# Fitting a nanobody to a Bacillus helix-turn-helix protein

The target is a helix-turn-helix transcriptional regulator from the Bacillus cereus group, possibly just one domain of it. Its binding site combines the N-terminal loop with nearby helices and is largely hydrophobic, with a few charged residues.

Target sequence: MNLLDINILRLPLNKQLVIKRLLSEDSQTFVAEKLNTSQNTISLFESGKAGIPDKSYAELIRYLYSDGTGESDAK

The binder is a 122-residue nanobody, which starts as: QVQLQESGGGLVQAGGSLRLSCAKSGRTDGIITTGWFRQAPGKEREFVAAIIEAVDVTNYADSVKGRFTILRDKGMNTAYLQMNSLEPEDTAVYYCAAVAIVRGQGKVEVFWGQGTQVTVSS

Folding the sequences together gives this model.
Amino acid sequence: MNLLDINILRLPLNKQLVIKRLLSEDSQTFVAEKLNTSQNTISLFESGKAGIPDKSYAELIRYLYSDGTGESDAK
Amino acid sequence: QVQLQESGGGLVQAGGSLRLSCAKSGRTDGIITTGWFRQAPGKEREFVAAIIEAVDVTNYADSVKGRFTILRDKGMNTAYLQMNSLEPEDTAVYYCAAVAIVRGQGKVEVFWGQGTQVTVSS
């Protein structure tokens, strides 16, 4: 994904999360719930002051790179 | 819903400097990326510089690196392109562009200004 010739996929994961969250119009609290962690942890991660817990890594990757789920075909 | 207005273009001698401004108005709270493009006569529009504002990540075309700097004024919704050591090949119409969220639709839209002419004489 490019935003005016800036390749998002080459950025550190914390910066990718900021961008994806803004594009999705999601709050840090919502992302924290998705990643099974706290809002404070997300805030520190996004600002580069702390890493993401290992237990949350798989869900981070899913949040960043999953384009919808076909199994959520609710009307 | 985003309007962009460039200013600051003009005629300058080679080696000179200009600062372009891009005033943003309308629904500016959804803007993620601001950038500059240029188009010389008979050529395609080409990328010059951009910034993803929320993360302060910038990119520059190779032809302008070290000479051009993208700047911003957070309080006034204005972006700038500082152009130093100008060369005749920098002559073009310069366009400001912004990428903004389309609220509630999970997608973005690109908005363009009308352009400002920069002419660099030898």

Numbering runs sequentially along each chain, without an antibody scheme. All structures and effects on binding here are computed, not measured in experiments. Each trial mutates the reference, meaning the best design so far.

## The rim of the binding face

Q: The binder's Thr34 and Gly35 in CDR1 graze the target's Leu4, while Val57 in CDR2 rests against target Leu11 and Lys15. What do Thr34Ser, Gly35Asn and Val57Leu do?

A: They are predicted to impair binding severely, and no reliable pose emerges. Asparagine or leucine may crowd the interface, but the effects cannot be separated.

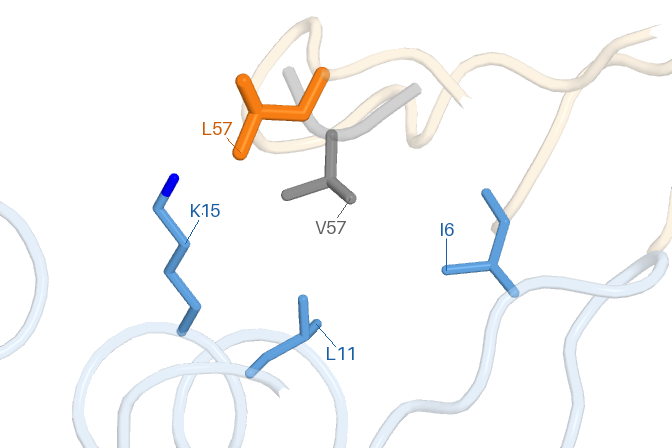
Val57Leu overlaid on the reference pose near Ile6, Leu11 and Lys15, with the old side chain gray, the new one orange and target residues blue. Only one of the repeated predictions is pictured each time, with dashes for its possible hydrogen bonds; the text goes by what most predictions agree on, which may be fewer bonds.

Q: Binder Ile32 contacts target Leu23, Asn59 touches target Ile6 and hydrogen-bonds to the Asp5 backbone, and Val110 has no steady partner. How do Ile32Lys, Asn59Asp and Val110Ile fare?

A: The variant is far less likely to bind, by the model, which cannot place it with confidence. A charge against leucine, or one acid beside another, could be responsible.

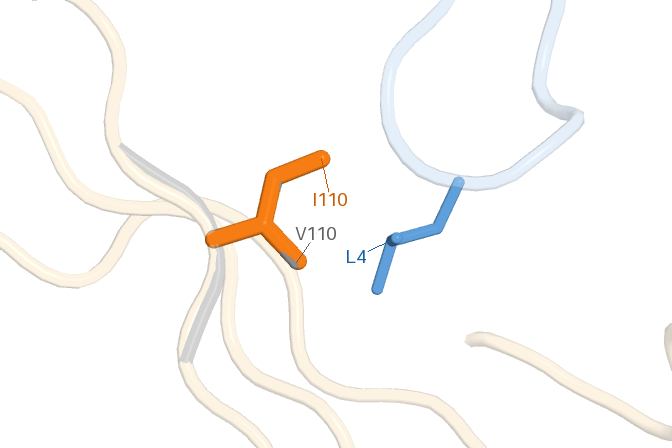
Val110Ile overlaid on the reference pose, with target Leu4.

Q: What about Ala54Tyr, Val55Thr and Arg103His? Binder Ala54 brushes target Val18 and Leu22, Val55 lies against Lys15 and Val18, and Arg103 in CDR3 skims Glu25.

A: Predicted binding falls sharply, and the pose becomes uncertain. Tyrosine may be too bulky, or threonine too polar for a hydrophobic contact.

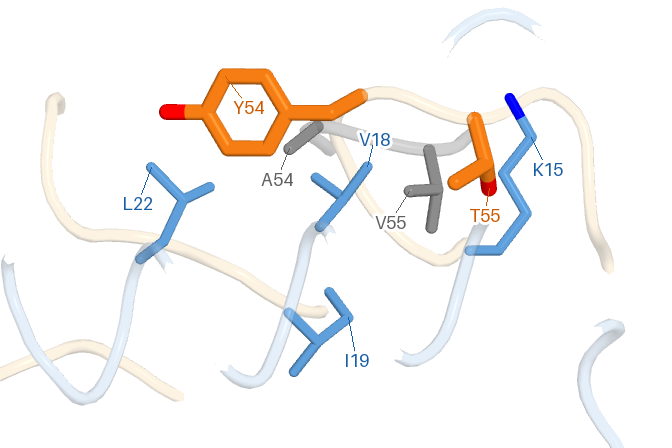
Val55Thr and Ala54Tyr near target Lys15, Val18, Ile19 and Leu22.

Q: Binder Val57 meets target Leu11 and Lys15, Asn59 meets Asp5 and Ile6, and Ile101 meets Leu23 and Glu25. What follows from Val57Met, Asn59Arg and Ile101Trp?

A: Binding is predicted to be greatly impaired, with no dependable arrangement of the chains. All three side chains grow, so crowding is plausible.

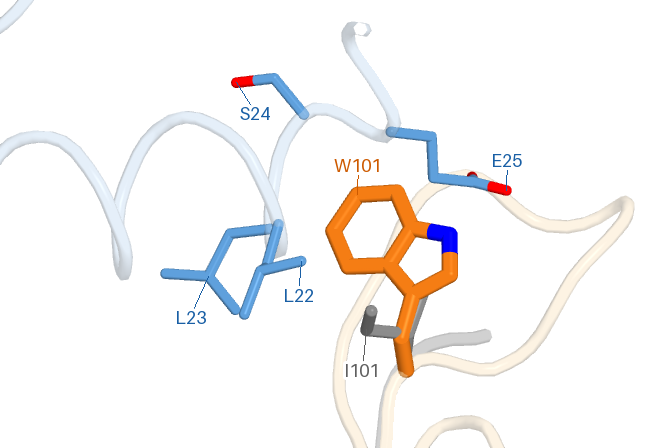
Ile101Trp overlaid on the reference pose beside target Leu22, Leu23, Ser24 and Glu25.

## Around the target's Leu3 and Leu4

Q: Binder Gly35 only just reaches target Leu4. What does Gly35Ala do alone?

A: It is predicted to impair binding. Ala35 finds no steady partner, although binder Val108 gains contact with target Met1. The contacts do not explain the decline.

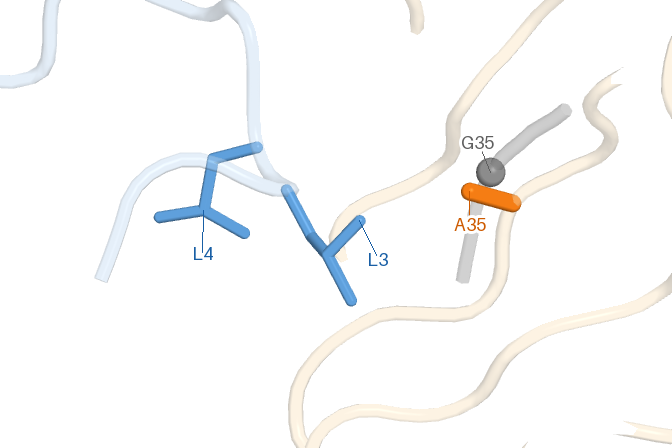
Gly35Ala with target Leu3 and Leu4.

Q: Binder Thr33 sits against target Leu3 and Leu4, and Gly106 brushes Leu23 and Glu25. How does the design respond to Thr33Ser and Gly106Lys?

A: It is more likely to bind, by the model, and becomes the reference. Ser33 keeps Leu4, binder Ile32 picks up Leu3, and Lys106 leans on target Ser24. Serine may free some space while lysine extends the interface, and either could account for the gain.

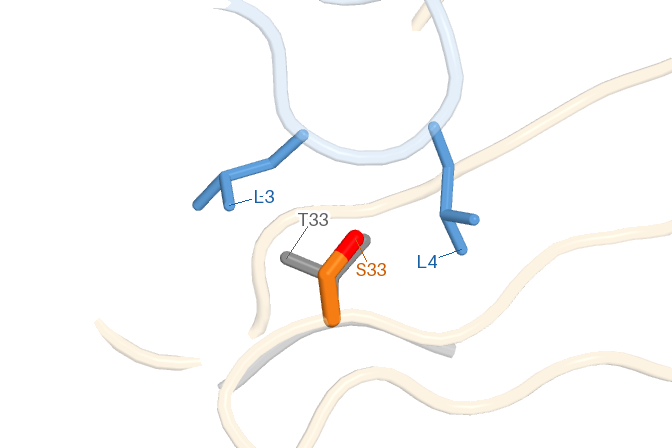
Thr33Ser beside target Leu3 and Leu4.

Q: Binder Ile32 now contacts target Leu3, Val99 contacts Leu4, and Val110 still lacks a steady partner. What comes of Ile32Leu, Val99Asp and Val110Thr?

A: The trio is predicted to improve binding and is carried forward. Leu32 spans target Leu3 and Leu22, Asp99 touches Leu3 and Leu4 and hydrogen-bonds to the Leu4 backbone, and Thr110 grazes Leu4. Binder Ser33 regains Leu3, while Phe37 loses Leu4 and Ile101 loses Leu22.

Even a hydrophobic loop has polar backbone groups that need partners when buried. Asp99 may meet that need, though its share of the gain is not isolated.

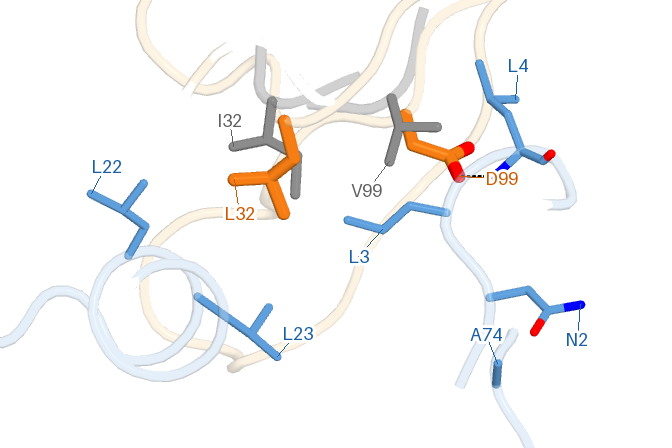
Val99Asp and Ile32Leu among target residues including Leu3, Leu4, Leu22 and Leu23.

Q: Binder Ile52 nestles among target Leu3, Ile6 and Ile19, while Ala97 skims Leu4 and Arg103 skims Glu25. What happens with Ile52Leu, Ala97Gln and Arg103Gln?

A: The model predicts a large loss of binding. The pose shifts: Leu52 meets Leu11 instead, Gln97 meets Leu3, and Gln103 still only grazes Glu25. Binder Phe37 and Phe47 move onto Leu3, Leu32 trades Leu3 for Leu4, and the Phe47 contact with Asp5 and Ala50 contact with Ile6 disappear. Leucine's different branching or glutamine's bulk may push the target loop out of place.

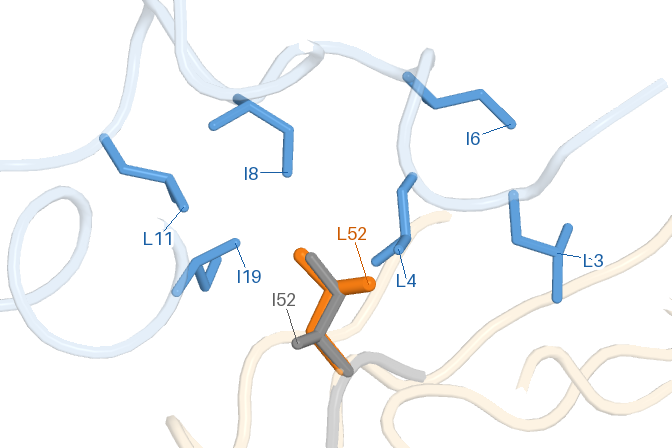
Ile52Leu with target Leu3, Leu4, Ile6, Ile8, Leu11 and Ile19.

Q: Binder Gly35 still lies at the fringe of target Leu4. What does Gly35Ala do in the current reference?

A: Again it is predicted to impair binding. This time Ala35 reaches Leu4, but binder Ser33 loses it. Both results would fit a spot with little room for even a methyl group.

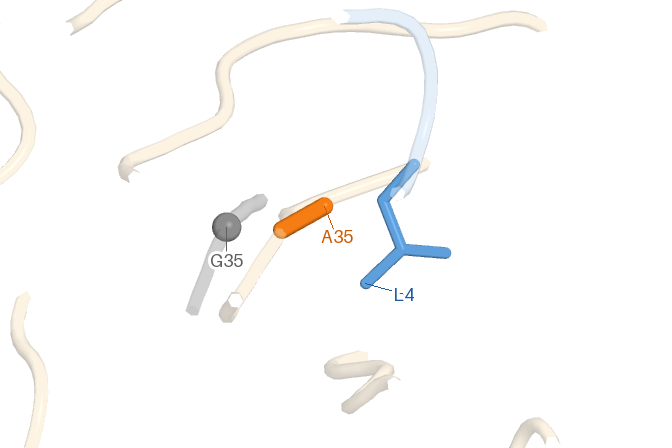
Gly35Ala next to target Leu4.

## The CDR2 patch and neighbouring loops

Q: Binder Val55 rests on target Lys15 and Val18. What is the effect of Val55Ala?

A: This mutation alone leaves the design far less likely to bind, by the model, and without a settled pose. Valine's two methyl groups probably cover Val18 and the hydrocarbon stem of Lys15. Alanine lacks both, and the earlier threonine swaps one for a hydroxyl.

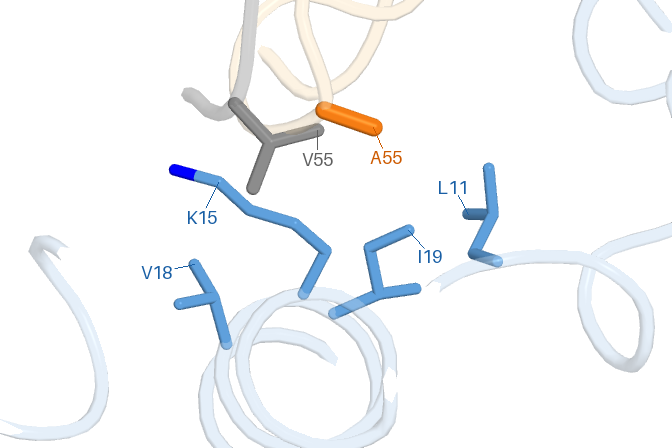
Val55Ala facing target Leu11, Lys15, Val18 and Ile19.

Q: Binder Ser33 touches target Leu3 and Leu4, and Val57 touches Leu11 and Lys15. How do Ser33Phe and Val57Met perform?

A: They are predicted to impair binding heavily, leaving the placement unresolved. Both are hydrophobic like their surroundings, so size or shape is the likelier problem.

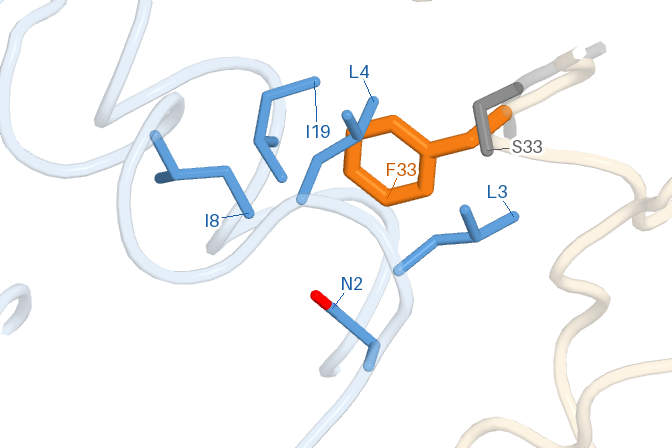
Ser33Phe near target Asn2, Leu3, Leu4, Ile8 and Ile19.

Q: And Ser33Lys alone, at that same contact with target Leu3 and Leu4?

A: Predicted binding drops steeply, and no trustworthy pose is found. Lysine would bring length and charge against two leucines. With the phenylalanine result, this suggests that position 33 needs a small residue.

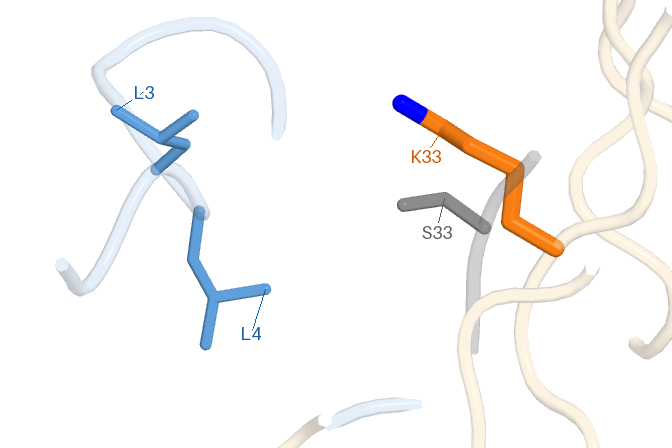
Ser33Lys beside target Leu3 and Leu4.

Q: Binder Ile52 contacts target Leu3, Ile6 and Ile19, the Gly104 backbone hydrogen-bonds to Glu25, and Val108 contacts Leu3. What do Ile52Trp, Gly104Phe and Val108Gly bring?

A: The variant is much less likely to bind, by the model, and has no convincing pose. Tryptophan could overfill its space, phenylalanine could distort the CDR3 backbone, and glycine gives up a hydrophobic side chain. Any might be enough.

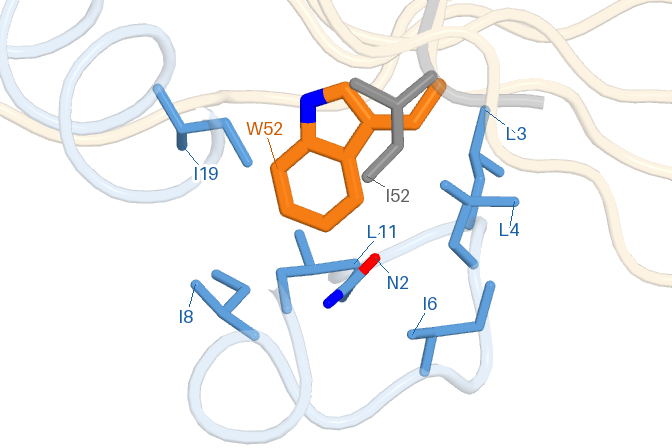
Ile52Trp among target residues including Leu3, Ile6, Leu11 and Ile19.

Q: Binder Ala50 lies against target Leu4 and Ile6. How does Ala50Thr compare?

A: Predicted binding is essentially unchanged, so the reference stays. Thr50 keeps both contacts and hydrogen-bonds to the Leu4 backbone. Binder Leu32, Phe37 and Val57 also gain target Leu23, Leu4 and Ile6, respectively. The cost of burying a hydroxyl may offset these additions.

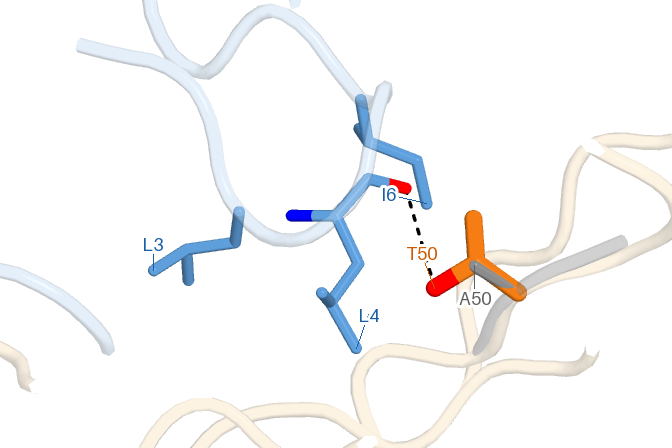
Ala50Thr with target Leu3, Leu4 and Ile6.

## CDR3 and the edges of the site

Q: Binder Ser33 and Asp99 both touch target Leu3 and Leu4, Asp99 bonds to the Leu4 backbone, and Arg103 brushes Glu25. What results from Ser33Thr, Asp99Leu and Arg103Pro?

A: A large impairment of binding is predicted. Thr33 and Leu99 still touch both leucines and Pro103 grazes Glu25, but the hydrogen bond is gone. That loss may matter, as may proline's constraint on the loop or the return to threonine.

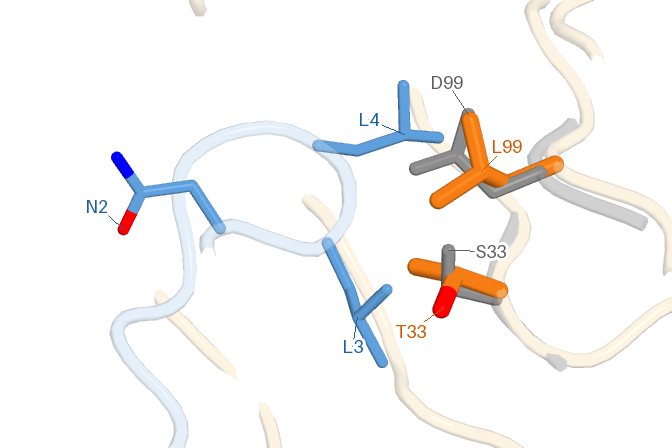
Asp99Leu and Ser33Thr near target Asn2, Leu3 and Leu4.

Q: Binder Thr34 skims target Leu4, Val57 rests on Leu11 and Lys15, and Arg103 skims Glu25. Where do Thr34Ile, Val57Pro and Arg103Tyr lead?

A: By the model, binding becomes far less likely and the pose is indeterminate. Proline may disturb the CDR2 backbone, though the other two mutations remain suspects.

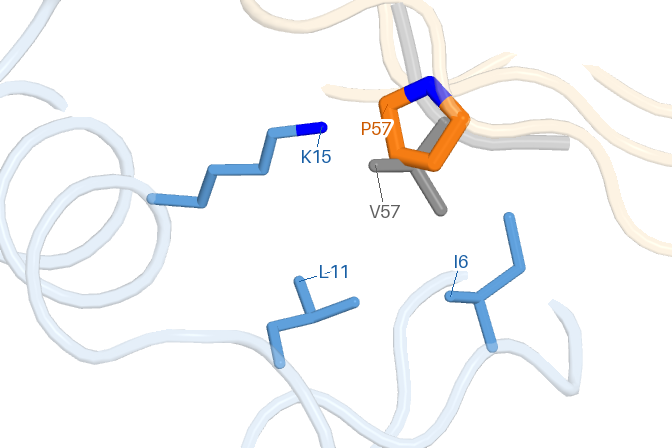
Val57Pro overlaid on the reference pose near target Ile6, Leu11 and Lys15.

Q: Binder Lys107 makes only glancing contact with target Leu23. What does Lys107Arg do?

A: It is predicted to improve binding and becomes the reference. Arg107 still only brushes Leu23, but binder Leu32 gains Leu23 and Ile101 gains Glu25. The benefit may be indirect, perhaps through how CDR3 settles.

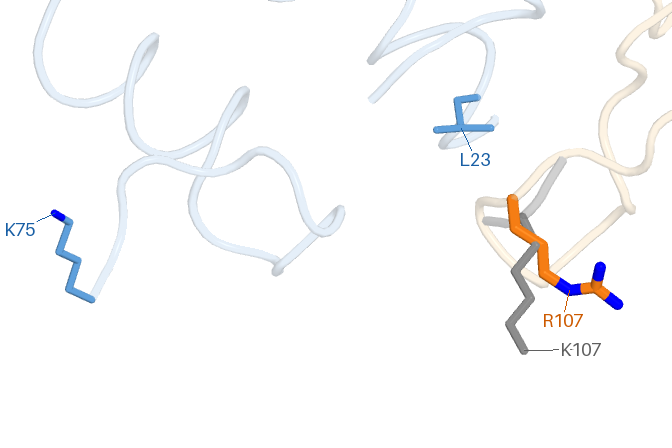
Lys107Arg with target Leu23 and Lys75.

## The whole interface

The best design carries Ile32Leu, Thr33Ser, Val99Asp, Gly106Lys, Lys107Arg and Val110Thr. It is far more likely to bind than the starting nanobody, by the model, and its predicted interface is confident.

Final sequence: QVQLQESGGGLVQAGGSLRLSCAKSGRTDGILSTGWFRQAPGKEREFVAAIIEAVDVTNYADSVKGRFTILRDKGMNTAYLQMNSLEPEDTAVYYCAADAIVRGQKRVETFWGQGTQVTVSS

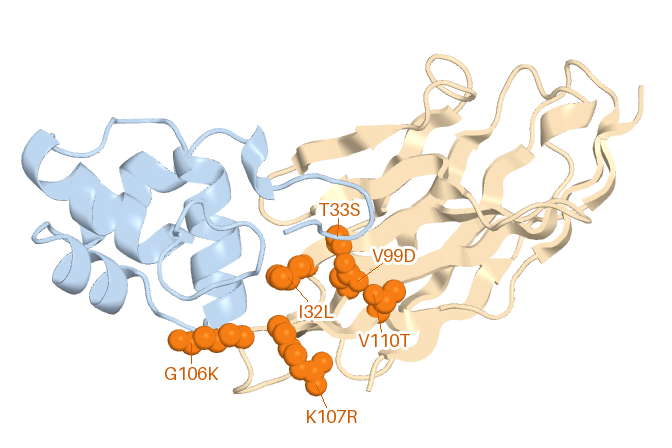
The final complex, with the target pale blue, the binder pale orange and side chains that differ from the start as orange spheres.

The predictions favor a close fit around the target's N-terminal loop. Binder Leu32, Phe37 and Val108 give hydrophobic cover to Leu3 or Leu4, and Phe47 lies against Asp5. Small residues suit the spaces between: serine at 33, glycine at 35, and alanine or threonine at 50. Binder Asp99 and Asn59 supply hydrogen bonds to the backbone of target Leu4 and Asp5.

Along the target's helical face, the model favors compact, branched hydrophobic residues: binder Ile52 against Ile19 and nearby Ile6, Val55 against Lys15, Val18 and Ile19, and Val57 against Leu11 and Lys15. At the far edge, binder Ile101 covers target Leu23, Lys106 meets Ser24, and arginine is preferred to lysine at 107. Target Glu25 forms a salt bridge with binder Arg103 and a hydrogen bond with the Gly104 backbone.

The clearest things to avoid, in these predictions, are lysine at 33, alanine at 35 and trimming Val55. Added aromatic bulk and replacements at 52, 57, 59 or 103 also accompany large predicted losses, but only in combinations, so each is a weaker warning.